User: The target is a PilZ domain-containing protein, or possibly one domain of it, and the binder is an antibody Fv. What is the site like?
Target: MSDSRASSRLPVAWRAAIQVAPGRIVPAKVINFSASGIQMQCAVMLREKQAYQMMMEVPSQRDASVRTRVVFTATCVYTILSGSEYRSGMKSSDYPPEHRELLQSWGG
Starting binder: VH: QVQLVQSGAEVKKPGASVKLSCKASGFTFTDAYISWVRQAPGQGLEWMGEIDTEDGITNYAQKFQGRVTITADTSTSTAYMELSSLRSEDTAVYYCAREPYSYKNVKAPSNLGAFDSWGQGTLVTVSS VL: DIQMTQSPSSLSASVGDKVTITCHASQGINILLAWYQQKPGKAPKPLIYAANNLQSGVPSRFSGGGSGADYTLTISSLQPEDFATYYCQQVVKSPLTFGQGTKVEIK

Modelled complex:
Amino acid sequence: MSDSRASSRLPVAWRAAIQVAPGRIVPAKVINFSASGIQMQCAVMLREKQAYQMMMEVPSQRDASVRTRVVFTATCVYTILSGSEYRSGMKSSDYPPEHRELLQSWGG
Amino acid sequence: QVQLVQSGAEVKKPGASVKLSCKASGFTFTDAYISWVRQAPGQGLEWMGEIDTEDGITNYAQKFQGRVTITADTSTSTAYMELSSLRSEDTAVYYCAREPYSYKNVKAPSNLGAFDSWGQGTLVTVSS
Amino acid sequence: DIQMTQSPSSLSASVGDKVTITCHASQGINILLAWYQQKPGKAPKPLIYAANNLQSGVPSRFSGGGSGADYTLTISSLQPEDFATYYCQQVVKSPLTFGQGTKVEIK
């Protein structure tokens, strides 16, 4: 079970992308964030227990115009249809160490 | 077909300002960042700044902070770059470039931050 | 700021040669690297995104590779139309800096 519910979870609206197949990268939006996981929206239904390569644009807390693109692996925990798109809960497994301070500033 | 069409060449004196335009077509204008990149004669490419066309938030390279202003007009699908207090070393070709992003279209390519379309360039000459 | 250093600054090669250009970033950039081709008097042309993905319409003789801080662009069999200057760009964090360029000349 993900620790995202035991950790401080922050509502966010970060632009993201997810690789759903080789050569196929589709847009997503991260809608909340914690150290161990994210919830995201996209138009594609993900498969539970499958790992995906993702990128998310994380703004600086000090200057919201500065964005860092964080590439990581996440495993789909659940996916549900919500309106006209899917909401997927993802467990994150390998945030790059060089982004640790940035992600910790957002409660990660 | 994505197109970025830039305004014509400019000749300016030191101390003046210049405002260049970049008119976009062939995509939803608010689904992109637009960057401005310059190239002095015989030199490499230098990123100046960007605008998120959805919310108007800009980000500038430190070198140009205080002298550059990037704006966008969504009603005309046009980005602008204004550079003030011109000097002779600002003589360059200025390009606009698109970084695509579309949350709503799963078939649209995601370039993961790369530029997939460039304007034709605008020469700005600064001389006495 | 992330500094990008290309090697070599220029090279001469014959049609049919394999050409490799390297790009070094001052820190890891996690494959968020693009390559562009620029011919004299023209705007840069997109070649590669995310280190190894060809842009649409780019010939298959172009390929990219690398990870971390070190990346390559390879032209497997140089053609006369490949005479150009090549630039890498990191797209991890603003400012989105370019390498200084590599001029490829045909012998």

Reply: It is mostly strands, mixing charged residues (Arg15, Glu57, Arg67, Arg69) with nonpolar ones (Ile25, Pro27, Met55). Numbering runs sequentially along each chain; H: and L: mark the binder's heavy and light chains, and target residues have no prefix. All structures and binding effects here are computed estimates, untested by experiment.

User: Is the binder worse after H:Tyr103Phe + H:Leu112Val?

Reply: In CDR-H3, H:Tyr103 lies against Ala28 and Lys29, and H:Leu112 against Ile25 and Met55. Yes, it is predicted to bind worse. The pose shifts, phenylalanine moves to Ala17 and Ile25 through Pro27, and valine only grazes Met55 and Arg69, perhaps too short to fill leucine's place. The starting design remains the template.

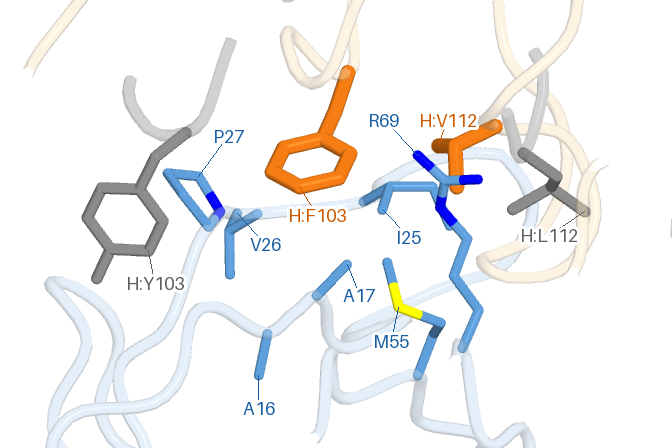
H:Tyr103Phe + H:Leu112Val near Ile25, Pro27 and Met55, with old side chains gray (overlaid on the new pose), new ones orange and target residues blue. In every panel, a dashed line is a polar contact in that particular model; the text goes by what most predictions agree on, which may be fewer bonds.

User: Is H:Val106Pro + H:Pro109Ile likely to gain or lose affinity?

Reply: H:Val106 rests on Ala43 and Val44, while H:Pro109 has no steady contact. A gain is predicted. H:Pro106 keeps Ala43 and adds a backbone hydrogen bond to Arg24, while H:Ile109 brushes Ile25 and Pro27. Relocating the proline may reshape CDR-H3 favorably, since H:Lys104 now reaches Glu85 and H:Ala108 reaches Pro27. This becomes the template.

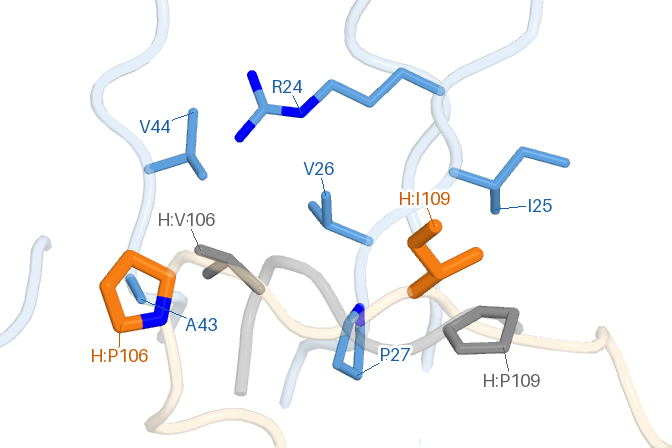
H:Val106Pro + H:Pro109Ile beside Arg24, Ile25, Pro27 and Ala43.

User: Would I regret ordering H:Glu99Ala + H:Tyr103Ser?

Reply: H:Glu99 forms a salt bridge with Arg69 but sits near the like-charged Glu57; H:Tyr103 covers Pro27 through Lys29 and Gln41. Not really; predicted binding is about unchanged. Neither small replacement holds a steady contact, so relief of repulsion may offset the losses. The template stays.

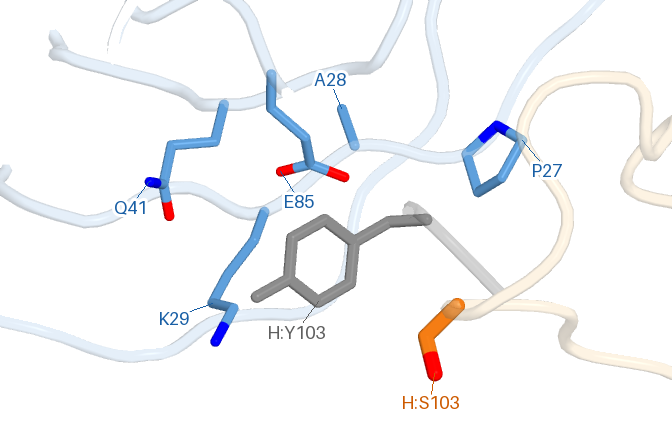
H:Tyr103Ser near Pro27, Lys29 and Gln41.

User: Sort H:Leu112Ile + L:Val91Ile: stronger, weaker or no change?

Reply: H:Leu112 touches Ile25 and Met55, and the backbone of L:Val91 in CDR-L3 hydrogen-bonds to Arg69. Much weaker, by prediction. L:Ile91 keeps that bond, while H:Ile112 trades Ile25 for Ala17. Like valine earlier, isoleucine branches close to the backbone and may fit poorly here, though neither swap appears alone.

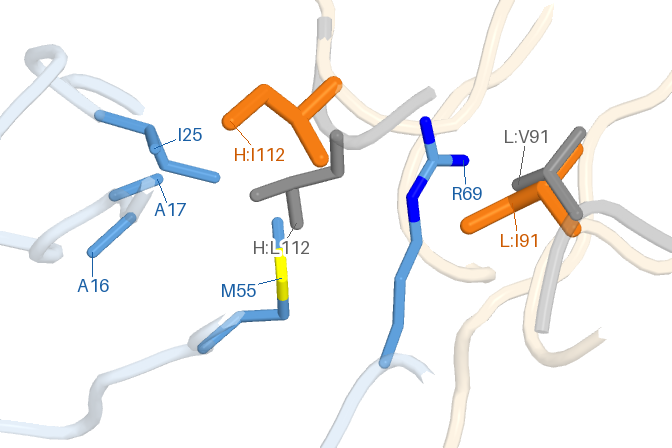
H:Leu112Ile + L:Val91Ile among Ala17, Ile25, Met55 and Arg69.

User: Verdict on L:Lys93Phe + L:Ser94Thr?

Reply: In CDR-L3, L:Lys93 skims Arg67 and Thr68, and L:Ser94 skims Val66 and Arg67. Beneficial, in the prediction. L:Phe93 settles against Thr68, and L:Thr94 hydrogen-bonds to the backbone of Ser65 and Arg67. The pair probably secures this strand while removing a positive charge near arginine. Elsewhere, H:Glu50 gains a salt bridge to Arg15 and H:Glu54 one to Lys29, though H:Tyr33 loses hydrogen bonds. This is the new template.

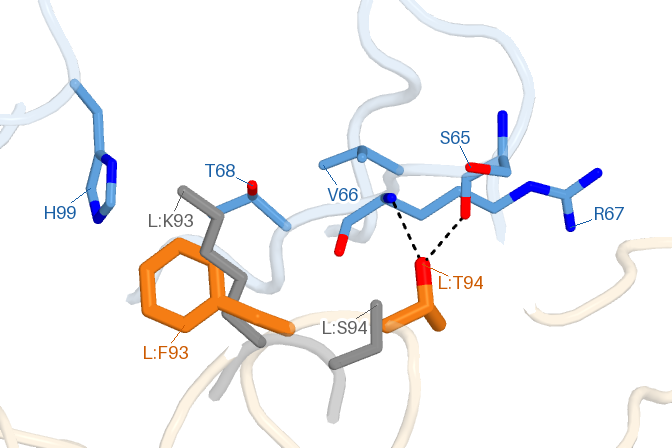
L:Lys93Phe + L:Ser94Thr along Ser65, Arg67 and Thr68.

User: Does H:Glu99Leu + H:Pro106Gly make the association less stable?

Reply: H:Glu99 now pairs with Arg15 and Arg69, while H:Pro106 meets Arg24 and Ala43. Yes, far less stable by prediction, with no reliable pose to inspect. Leucine cannot form salt bridges and glycine may loosen the loop, but the design with H:Ala99 held up earlier, so lost charge may not explain it.

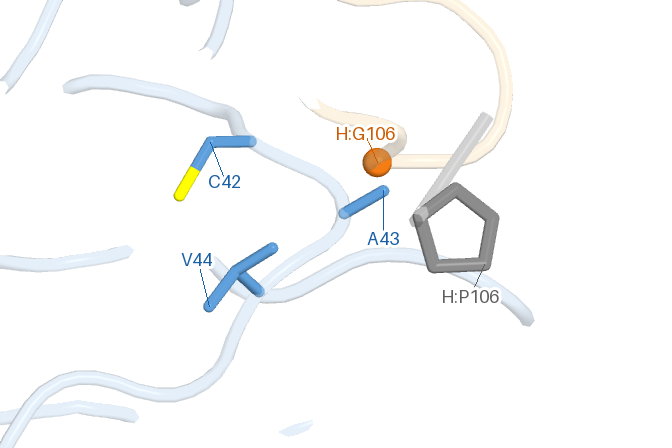
H:Pro106Gly near Ala43 and Val44, overlaid on the template's pose.

User: Does the template bind worse with H:Pro106Ser + L:Leu32Pro?

Reply: H:Pro106 contacts Arg24 and Ala43; L:Leu32 in CDR-L1 lightly touches Arg69 and Val71. Yes, predicted binding is far worse. Serine preserves proline's contacts, but L:Pro32 makes no lasting contact and L:Asn30 loses Val71. Proline may distort CDR-L1, or serine may relax CDR-H3.

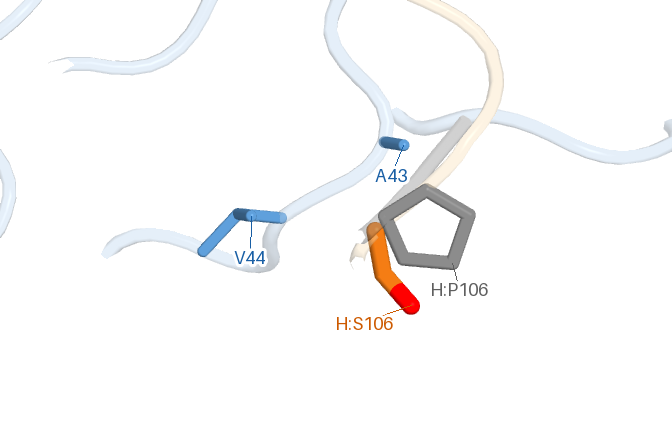
H:Pro106Ser beside Ala43 and Val44.

User: Should H:Tyr103Ser + H:Ser110Tyr gain or lose affinity?

Reply: H:Tyr103 covers Pro27 through Lys29 and Gln41, with a backbone bond to Ala43. H:Ser110 pairs backbones with Ile25 and nestles against Val26 and Pro27. A large loss is predicted, and no dependable pose emerges. Since H:Ser103 was tolerated in an earlier combination, crowding by H:Tyr110 is the likelier suspect.

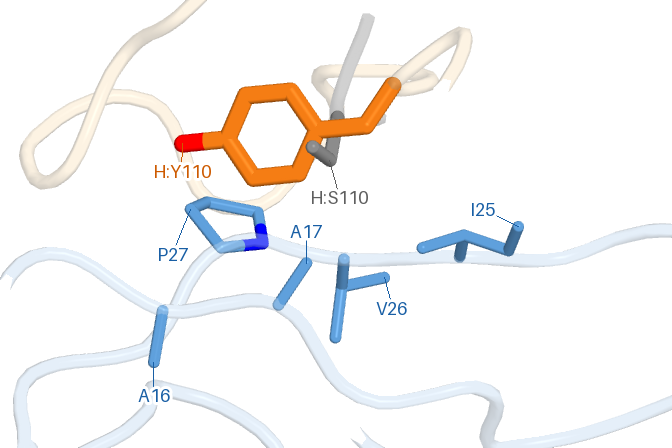
H:Ser110Tyr near Ile25, Val26 and Pro27.

User: Is H:Tyr103Trp + H:Ala108Tyr an order I'd regret?

Reply: Both original residues lean on Pro27, with H:Tyr103 extending to Lys29 and Gln41. Probably; predicted binding falls sharply. Tryptophan adds Glu85 but lacks the backbone bond to Ala43, and H:Tyr108 only skims Ile25 through Pro27. H:Lys104 loses Glu85 and H:Glu54 loses Lys29, suggesting the added bulk displaces neighbors.

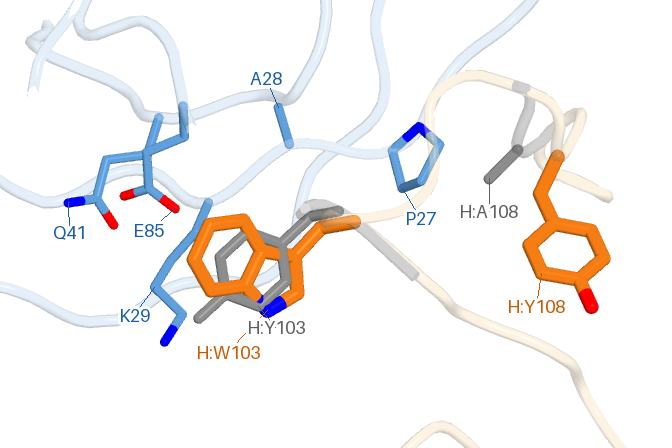
H:Tyr103Trp + H:Ala108Tyr around Pro27, Lys29, Gln41 and Glu85.

User: Which bin for H:Tyr101Asp + L:Val92Trp: stronger, weaker or unchanged?

Reply: H:Tyr101 lies against Arg15, Pro27 and Ala28, hydrogen-bonding to Ala28's backbone; L:Val92 pairs backbones with Arg69. A much weaker predicted binder. The pose shifts, aspartate finds no steady partner, and tryptophan reaches Met55 and Val71 without the Arg69 bond. The new packing apparently cannot replace those anchors.

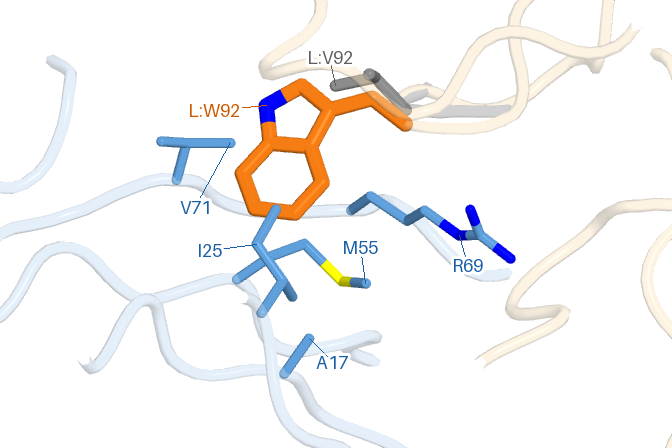
L:Val92Trp near Met55, Arg69 and Val71, with the old binder overlaid on the new pose.

User: What is the verdict on H:Pro106Phe + L:Phe93Pro?

Reply: H:Pro106 engages Arg24 and Ala43, and L:Phe93 rests on Thr68. Strongly detrimental, as modeled. H:Phe106 has no persistent contact, and L:Pro93 merely brushes Arg67 and Thr68. The rigid proline and the broad aromatic ring are evidently not interchangeable, plausibly because each suits its own loop's shape.

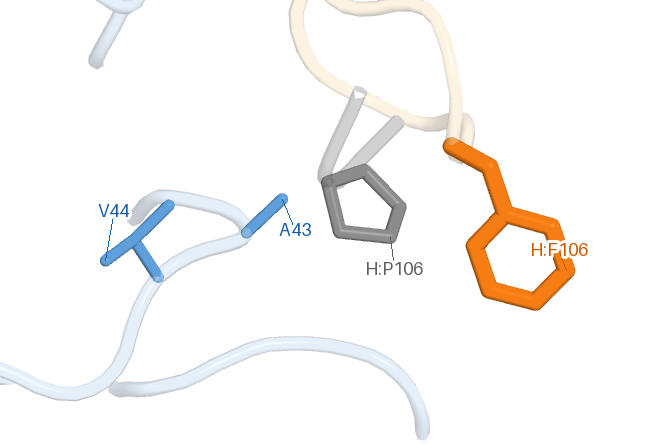
H:Pro106Phe near Ala43 and Val44.

User: Does H:Ile109Phe + L:Asn30Glu destabilize the complex?

Reply: H:Ile109 grazes Arg24, Ile25 and Pro27, while L:Asn30 in CDR-L1 touches Val71. Yes, predicted stability drops greatly. Phenylalanine still makes only glancing contact. Glutamate hydrogen-bonds to His99 but leaves Val71 and approaches Glu98, where repulsion may outweigh the new bond.

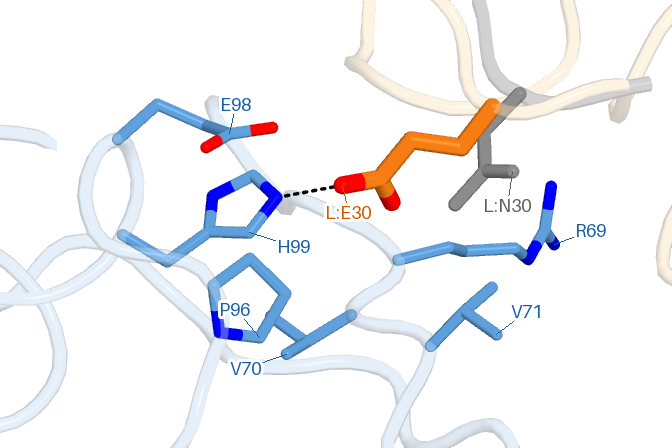
L:Asn30Glu near Val71, Glu98 and His99.

User: Is the binder worse with H:Ala108Ser + H:Ile109Val?

Reply: H:Ala108 sits on Pro27, next to the lightly engaged H:Ile109. Yes, far worse in the prediction. Serine keeps Pro27, and valine still brushes Ile25 and Pro27. H:Glu50 loses its Arg15 salt bridge, but the small local changes don't explain so large a drop.

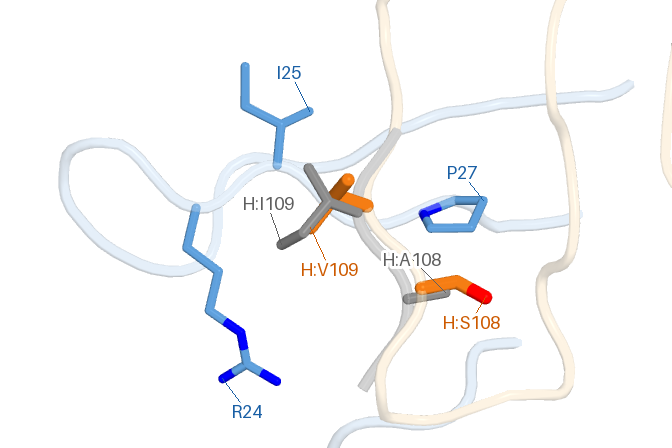
H:Ala108Ser + H:Ile109Val beside Arg24, Ile25 and Pro27.

User: Assess H:Glu99Lys + H:Ser102Ile: gain or loss of affinity?

Reply: H:Glu99 bridges Arg15 and Arg69, while H:Ser102 just reaches Pro27. A steep loss is expected. The pose shifts, with isoleucine against Ala16, Met55 and Met56. Lysine puts positive charge beside Arg69, probably turning attraction into repulsion.

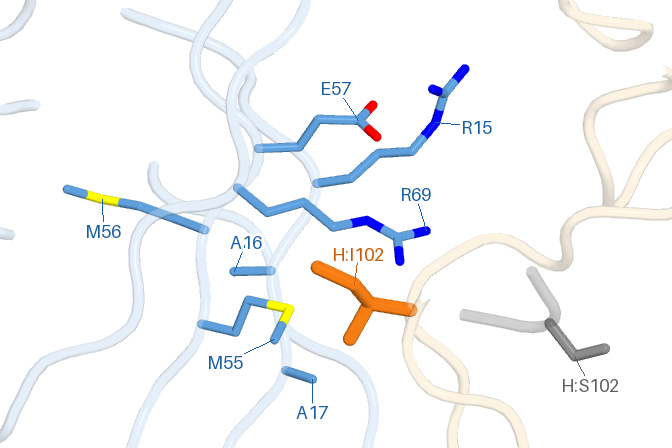
H:Ser102Ile near Ala16, Met55 and Met56, with the old binder overlaid on the new pose.

User: Would I be sorry to order H:Glu50Asp + H:Gly113Asp?

Reply: H:Glu50 in CDR-H2 pairs with Arg15 and Arg67, close to Glu57; H:Gly113 in CDR-H3 grazes Arg69. Probably; predicted binding is far worse, with no trustworthy pose. The shorter H:Asp50 may not reach the arginines, and H:Asp113 may not fit where glycine did.

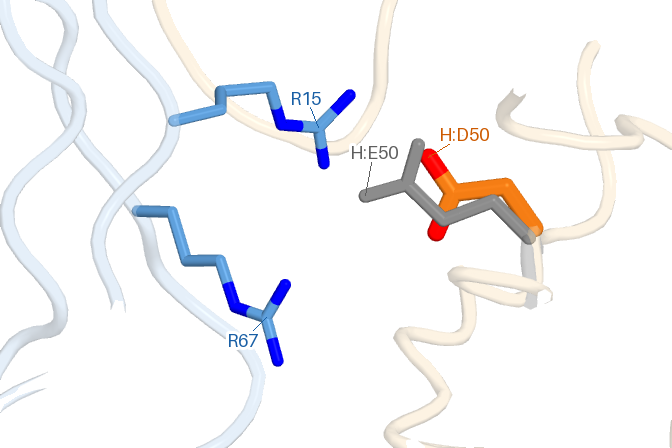
H:Glu50Asp near Arg15 and Arg67, overlaid on the template's pose.

User: Which design comes out best, and what does this target want?

Reply: The best carries H:Val106Pro + H:Pro109Ile + L:Lys93Phe + L:Ser94Thr. It is predicted to bind far better than the start, with a confidently modeled interface.
Final binder: VH: QVQLVQSGAEVKKPGASVKLSCKASGFTFTDAYISWVRQAPGQGLEWMGEIDTEDGITNYAQKFQGRVTITADTSTSTAYMELSSLRSEDTAVYYCAREPYSYKNPKAISNLGAFDSWGQGTLVTVSS VL: DIQMTQSPSSLSASVGDKVTITCHASQGINILLAWYQQKPGKAPKPLIYAANNLQSGVPSRFSGGGSGADYTLTISSLQPEDFATYYCQQVVFTPLTFGQGTKVEIK

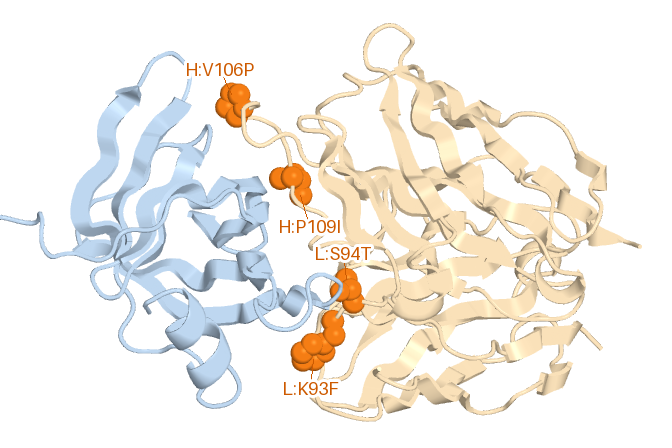
The whole final complex, with the target pale blue, the binder pale orange and side chains that differ from the start as orange spheres.

Because every swap comes paired, individual preferences are inferences. The predictions favor glutamates at H:50, H:54 and H:99 facing Arg15, Lys29, Arg67 and Arg69, although H:Ala99 is tolerated in one combination. Along Ile25 through Lys29, they favor tyrosines at H:101 and, less strictly, H:103, small residues at H:108 and H:110, isoleucine at H:109 and leucine at H:112, with H:Pro106 by Ala43. In CDR-L3, they favor valines at L:91 and L:92 bonding to Arg69 through their backbones, phenylalanine at L:93 against Thr68, and threonine at L:94 bonding to the target's backbone.

They disfavor extra bulk around Pro27, valine or isoleucine at H:112, proline at L:32 or L:93, positive charge beside Arg69 and negative charge beside Glu98.